Biochemist: The target is a DUF3305 domain-containing protein from Betaproteobacteria: MPATRISVSVEFERLAVASRWVDARWQPSRVSYVDRDPADADESAAERIDAAGALERWRFPGQTIEMHPSEAEGYYLNLNSPDPRSFVMWRRRDDPDAEPAVYPVVVTLSYNQAARMMDGGEQVDSVPLDPDLRAMLEPYVAVHYKPEPRRKHKRNDPFADGAFVRDRHGDGKARG

The starting design is a 74-residue minibinder: MDRLLEEFRRRLEELREEFSADSPGEKLRRFLDLFFEFKRRMGGDEELRRELGRLYREFYRRHLERYFDDRFAR

Predicted structure:
Amino acid sequence: MPATRISVSVEFERLAVASRWVDARWQPSRVSYVDRDPADADESAAERIDAAGALERWRFPGQTIEMHPSEAEGYYLNLNSPDPRSFVMWRRRDDPDAEPAVYPVVVTLSYNQAARMMDGGEQVDSVPLDPDLRAMLEPYVAVHYKPEPRRKHKRNDPFADGAFVRDRHGDGKARG
Amino acid sequence: MDRLLEEFRRRLEELREEFSADSPGEKLRRFLDLFFEFKRRMGGDEELRRELGRLYREFYRRHLERYFDDRFAR
């Protein structure tokens, strides 16, 4: 049974800038699979893992990807991309003294969810898909992705199908 | 100043001209990848990212909203 919650860490890059209104530019840079049971609570404390000049790298270790069957199409699009991605929705804190000044809100592997979040005005960035996350995404898509939307496909709902099907002669022929 | 935004608009138009009409999901993916490419190239520049976000939402309402609305038979 494919996982419905996946433990991950999220990394951000911070570049210091000379401005009294904004002291740094931030963006997500990496999402990594973590081999920890998602049910095990962990602290959300971020940590600076690297610093070189004006550039820092920060890690948020206690993040989780929630997998949803309704996003299966978005997962499928990702998996079949030539360059699969992880998508990070994140926000800035208002307090300029906050350290770190940002935090991840949602990590998703679905193009559809990413598109809706950006339409809602949220900041979303993509980073390369971790190979371990890809290995978990594959079985999830295999179980949950249906190639056609239900409303568009002619299911076993006869009244909805009659609108565009050649129904008087398209199926009545020769049943053995 | 707005070289990245001008390049983005040009690339977006080229992408629209290249589209296969038969793959709404492929359209979504390719447009999003283009937006994310330019977000990365803007390096966290808030003004440029705000402009890109505004273009994205305009594009979404014009082209992507229909893709998601297909689930409701219009």

How does it sit?

Structural biologist: All structures and binding outcomes here are computed, not measured. The binder uses its second and third helices. Its Leu32, Tyr56 and Tyr60 lie against a helical stretch of the target bearing Tyr111, Ala115, Met118 and Asp119. Binder Phe36 packs against target Phe87, Met118 and the strand from Val124 to Ser126.

Biochemist: Binder Asp33 hydrogen-bonds to target Tyr111. How does Asp33 to Tyr stack up against the parent sequence, meaning the best so far?

Structural biologist: Roughly level in predicted binding, so the parent stays. The tyrosine hydrogen-bonds to target Asp83 and packs against Arg85, but the binder shifts and its Tyr56 and Tyr60 leave target Asp119. Gains and losses may cancel.

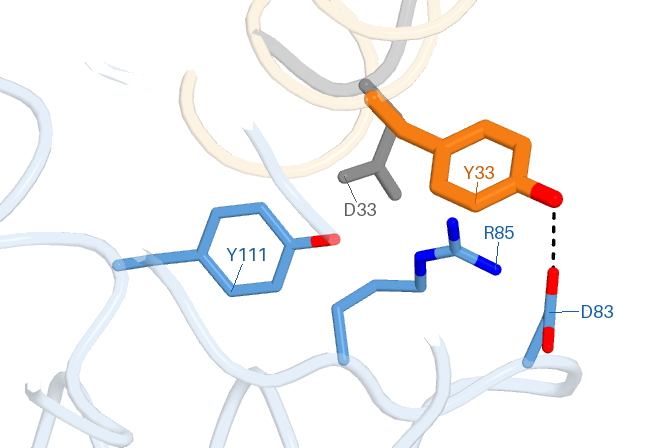
Asp33 to Tyr near target Asp83, Arg85 and Tyr111, with the old side chain gray, the new one orange and target residues blue. Only one of the repeated predictions is pictured each time, with dashes for its possible hydrogen bonds; the discussion ignores those that don't recur across predictions.

Biochemist: Binder Arg57 rests against target Asp119. What happens to binding with Arg57 to Glu?

Structural biologist: It is predicted to change little, and we keep arginine. The glutamate finds no steady partner and the pose shifts, suggesting that the original contact is dispensable.

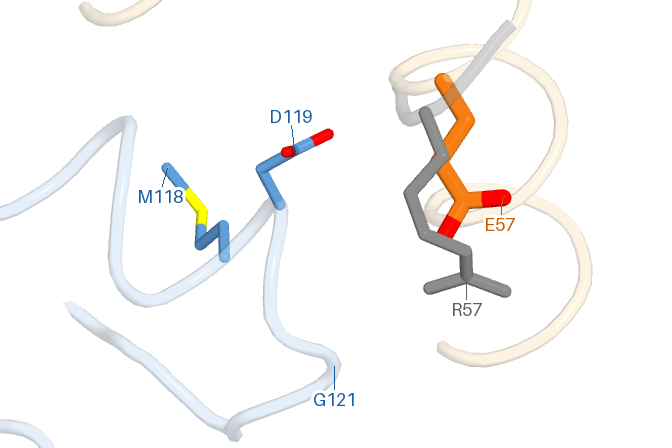
Arg57 to Glu, with target Met118, Asp119 and Gly121.

Biochemist: Binder Leu28 grazes target Leu77, Asn112 and Ala115, while Gly44 grazes target Arg25 and Trp26. Does Leu28 to Met with Gly44 to Ile make the association less stable?

Structural biologist: Yes, in the model, so both are dropped. Methionine packs against target Ala115 and isoleucine against Arg25, but binder Asp45 loses its salt bridge to Arg25. The loop may need glycine's flexibility, though either replacement could be responsible.

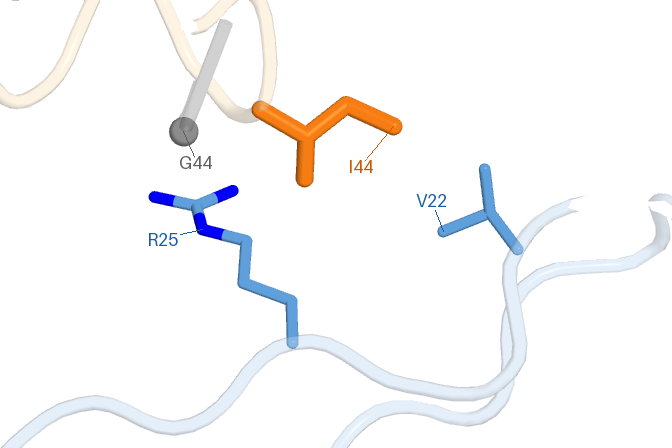
Gly44 to Ile, with target Val22 and Arg25.

Biochemist: Binder Leu32 sits against target Tyr111 and Ala115. Does Leu32 to Ile make it bind better?

Structural biologist: Yes, predicted binding goes up, and this becomes the parent sequence. Isoleucine keeps those partners and adds target Met118, which binder Phe35 now reaches too. Binder Arg16 meets target Phe159, while salt bridges to target Arg25 and Asp125 break. Branching nearer the backbone may suit this hydrophobic patch.

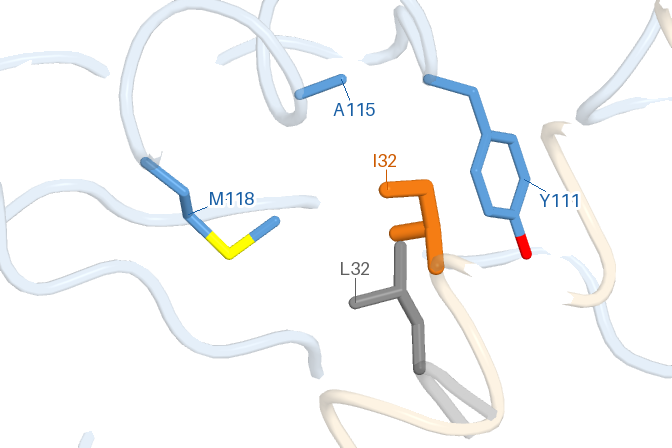
Leu32 to Ile, with target Tyr111, Ala115 and Met118.

Biochemist: Binder Arg29 lies against target Ser81 and Tyr111. Could Arg29 to Lys weaken the interaction?

Structural biologist: Yes, the prediction is weaker, so arginine stays. Lysine touches the same residues, although contacts with target Pro158 and Phe159 vanish elsewhere. Arginine's flat guanidinium group may fit better beside the tyrosine ring.

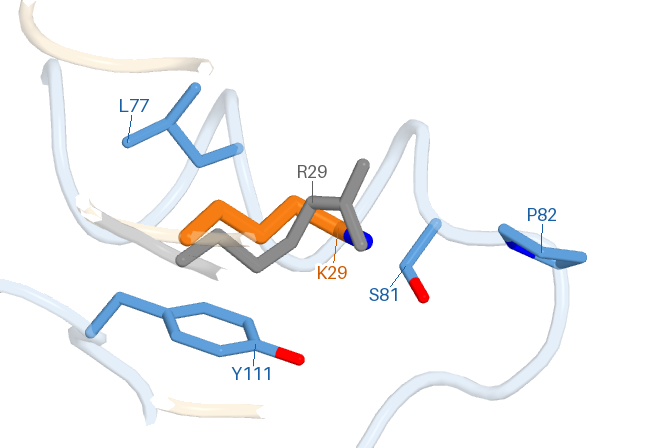
Arg29 to Lys, with target Leu77, Ser81, Pro82 and Tyr111.

Biochemist: Glu17, in the binder's first helix, has no steady target contact. What happens to affinity with Glu17 to Tyr?

Structural biologist: Predicted affinity falls, and we discard it. Tyrosine finds no partner either. Binder Arg16 leaves target Phe159, and binder Glu65 comes near the like-charged target Asp119, so any effect seems indirect.

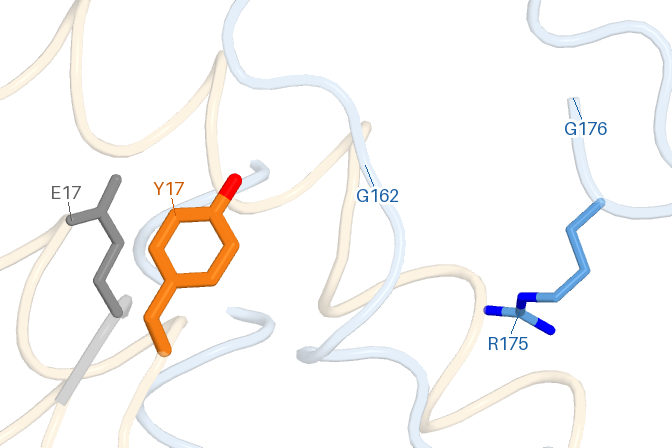
Glu17 to Tyr, with target Gly162, Arg175 and Gly176.

Biochemist: Binder Asp22 has no steady partner. Binder Tyr56 hydrogen-bonds to the target's Ala115 backbone and packs against Ala115, Met118 and Asp119. How does Asp22 to Glu with Tyr56 to Phe compare with the parent?

Structural biologist: About level in the prediction, and neither is kept. Glu22 stays unengaged. Phenylalanine cannot make the hydrogen bond but still covers target Ala115 and Met118, which may be enough.

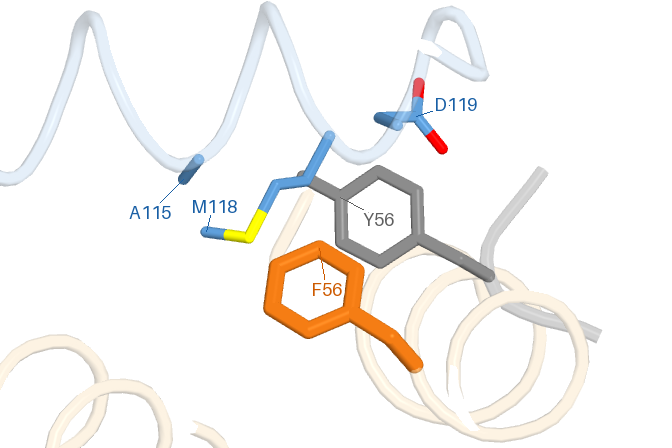
Tyr56 to Phe, with target Ala115, Met118 and Asp119.

Biochemist: Binder Leu28 brushes target Leu77, Asn112, Ala115 and Phe159. What happens if we go with Leu28 to Arg?

Structural biologist: Modelled binding gets weaker, so leucine remains. Arginine forms a salt bridge with target Glu73, but the binder shifts and loses contacts with target Phe159. A long, charged side chain probably fits poorly in this largely nonpolar spot.

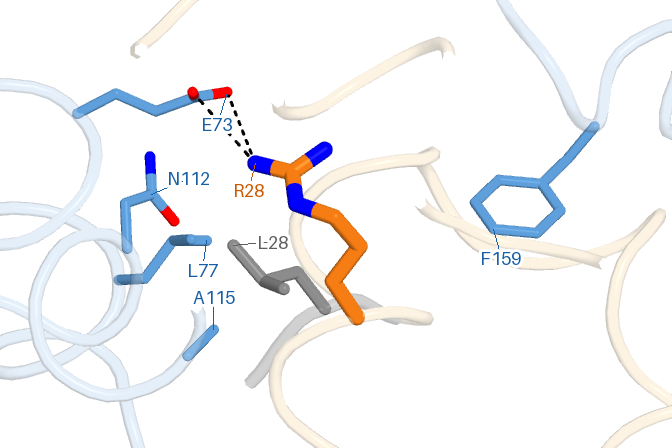
Leu28 to Arg, with target Glu73, Leu77, Asn112, Ala115 and Phe159.

Biochemist: Binder Phe72 makes no lasting target contact. Does Phe72 to Tyr destabilize the association?

Structural biologist: No, computed stability is about the same, and the parent stands. Tyrosine hydrogen-bonds to target Asn112 and the Ser70 backbone. Those bonds may merely replace ones made with water.

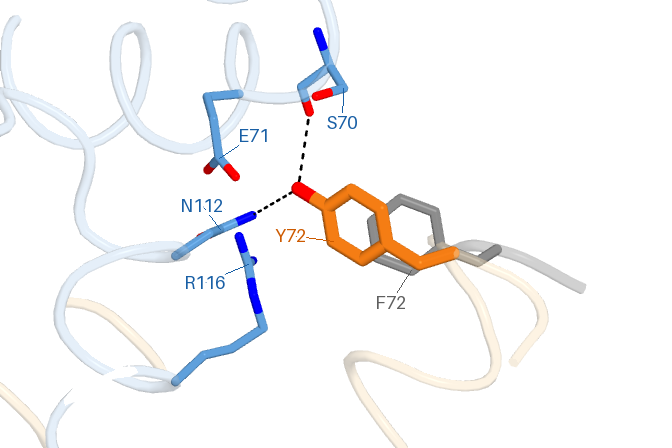
Phe72 to Tyr, with target Ser70, Glu71, Asn112 and Arg116.

Biochemist: Back to binder Tyr56, with its hydrogen bond to target Ala115. Does Tyr56 to Phe alone improve binding?

Structural biologist: No, predicted binding stays about the same, so we keep tyrosine. The ring again packs against target Ala115 and Met118 in a shifted pose. With this replacement isolated, the hydroxyl looks optional.

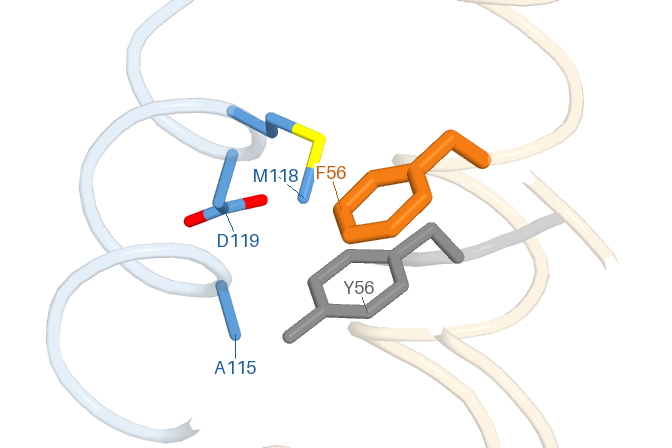
Tyr56 to Phe alone, with target Ala115, Met118 and Asp119.

Biochemist: Binder Tyr60 packs against target Arg116 and Asp119, and binder Arg66 against target Pro158. Could Tyr60 to Asn with Arg66 to Leu weaken the interaction?

Structural biologist: Yes, it is expected to, and neither goes forward. Asparagine hydrogen-bonds to target Asp119, while leucine has no steady partner. One hydrogen bond may not repay the loss of a broad ring, but this design cannot separate the replacements.

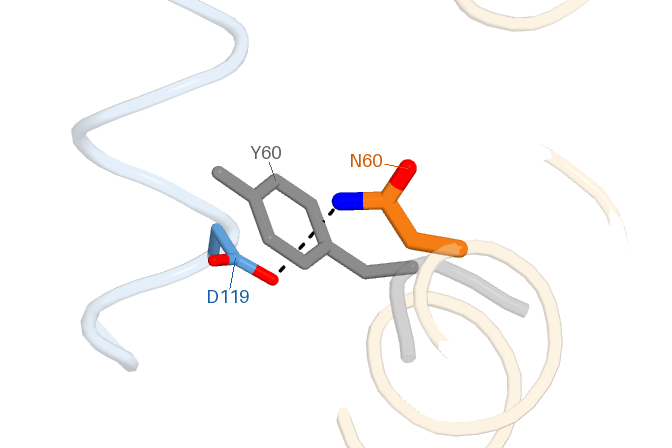
Tyr60 to Asn, with target Asp119.

Biochemist: Binder Pro24 sits against target Pro158 and Phe159. What does Pro24 to Leu do to affinity?

Structural biologist: Predicted affinity holds steady, and proline stays. Leucine touches the same residues, so either nonpolar side chain seems adequate.

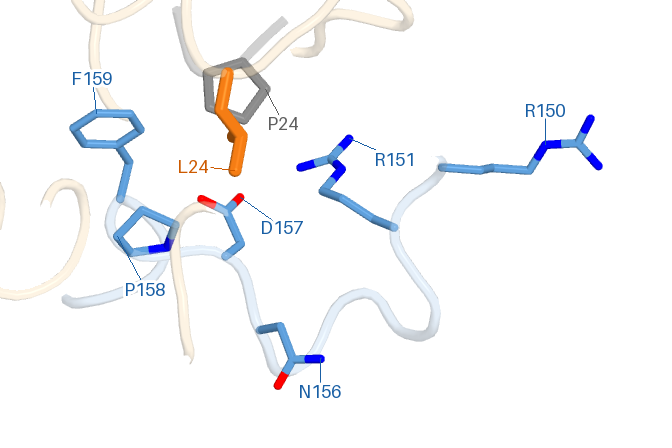
Pro24 to Leu, with target residues including Asp157, Pro158 and Phe159.

Biochemist: Binder Arg57 now only skims target Asp119, and binder Arg71 forms a salt bridge with target Glu73. Where does Arg57 to Pro with Arg71 to Lys stand against the parent?

Structural biologist: Far behind in predicted binding, so both are dropped. Neither new residue holds a target contact, and binder Tyr56 loses its hydrogen bond. Since glutamate is tolerated at 57, I suspect proline disrupts the third helix, as it lacks the backbone amide hydrogen. The lost salt bridge could also contribute.

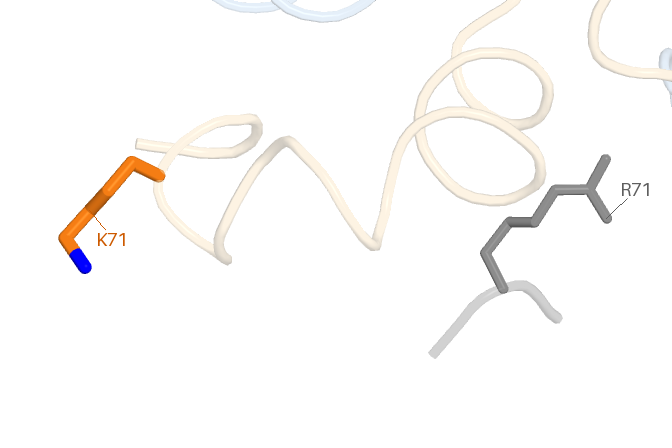
Arg71 to Lys, with no target residue close enough to be drawn.

Biochemist: Neither Ser23 nor Glu65 of the binder steadily touches the target. What happens to binding with Ser23 to Glu and Glu65 to Lys?

Structural biologist: It is predicted to improve, and both enter the parent sequence. Lys65 forms a salt bridge with target Asp119, while Glu23 has no steady partner. The pose shifts, seating binder Leu28 and Tyr60 against target Ala115 and separating binder Arg16 from target Phe159. Reversing the charge near Asp119 is a plausible reason, but neither replacement appears alone.

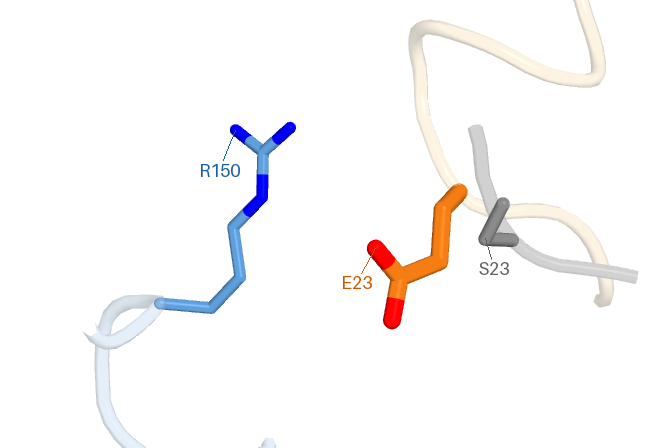
Ser23 to Glu, with target Arg150.

Biochemist: Binder Leu48 has no lasting target contact. Does Leu48 to Glu make the association less stable?

Structural biologist: No, modelled stability is similar, and leucine stays. The pose shifts, but glutamate also makes no steady contact, which may explain the indifference.

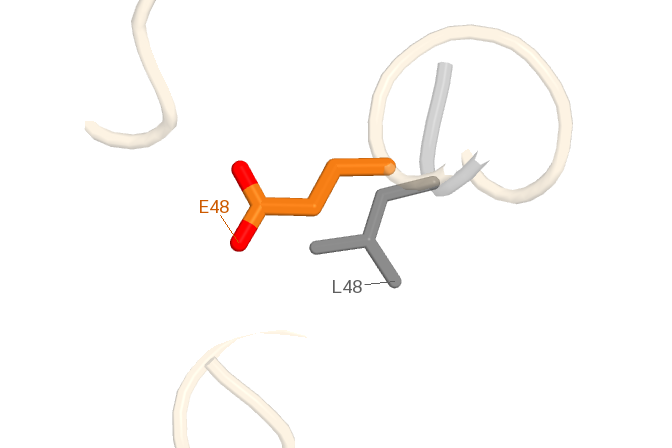
Leu48 to Glu, with no target residue near enough to show.

Biochemist: Which design is best overall?

Structural biologist: The one carrying Leu32 to Ile, Ser23 to Glu and Glu65 to Lys. It is predicted to bind better than the start, with a confidently modelled interface: MDRLLEEFRRRLEELREEFSADEPGEKLRRFIDLFFEFKRRMGGDEELRRELGRLYREFYRRHLKRYFDDRFAR

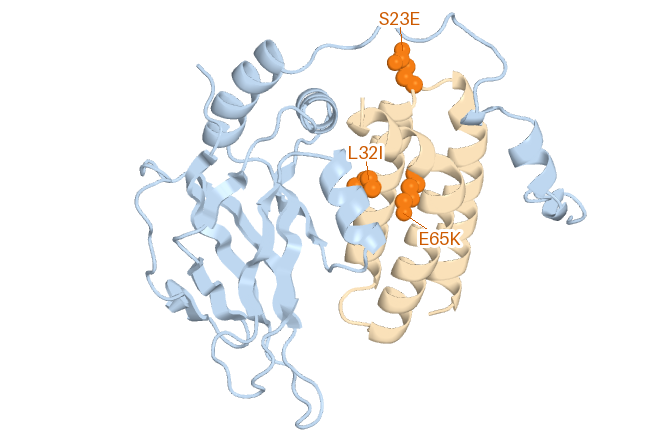
The final complex, with the target pale blue, the binder pale orange and side chains that differ from the start as orange spheres.

Biochemist: So what does this target want from a binder?

Structural biologist: The predictions favor hydrophobic cover over its Tyr111, Ala115 and Met118, supplied by binder Leu28, Ile32, Phe35 and a ring at 56, either tyrosine or phenylalanine. Binder Phe36 extends that cover to the target's strands, though no design varies it. At binder position 29, arginine is preferred to lysine.

Around that patch, the best model places positive side chains against target acids: Arg61 and Lys65 at Asp119, Lys39 at Asp125, and Arg71 at Glu73. Extra polar contacts do not guarantee better predicted binding, however. Avoid arginine at binder position 28 and tyrosine at 17. On the less certain evidence of paired replacements, keep Gly44 and Tyr60, and keep proline out of the third helix.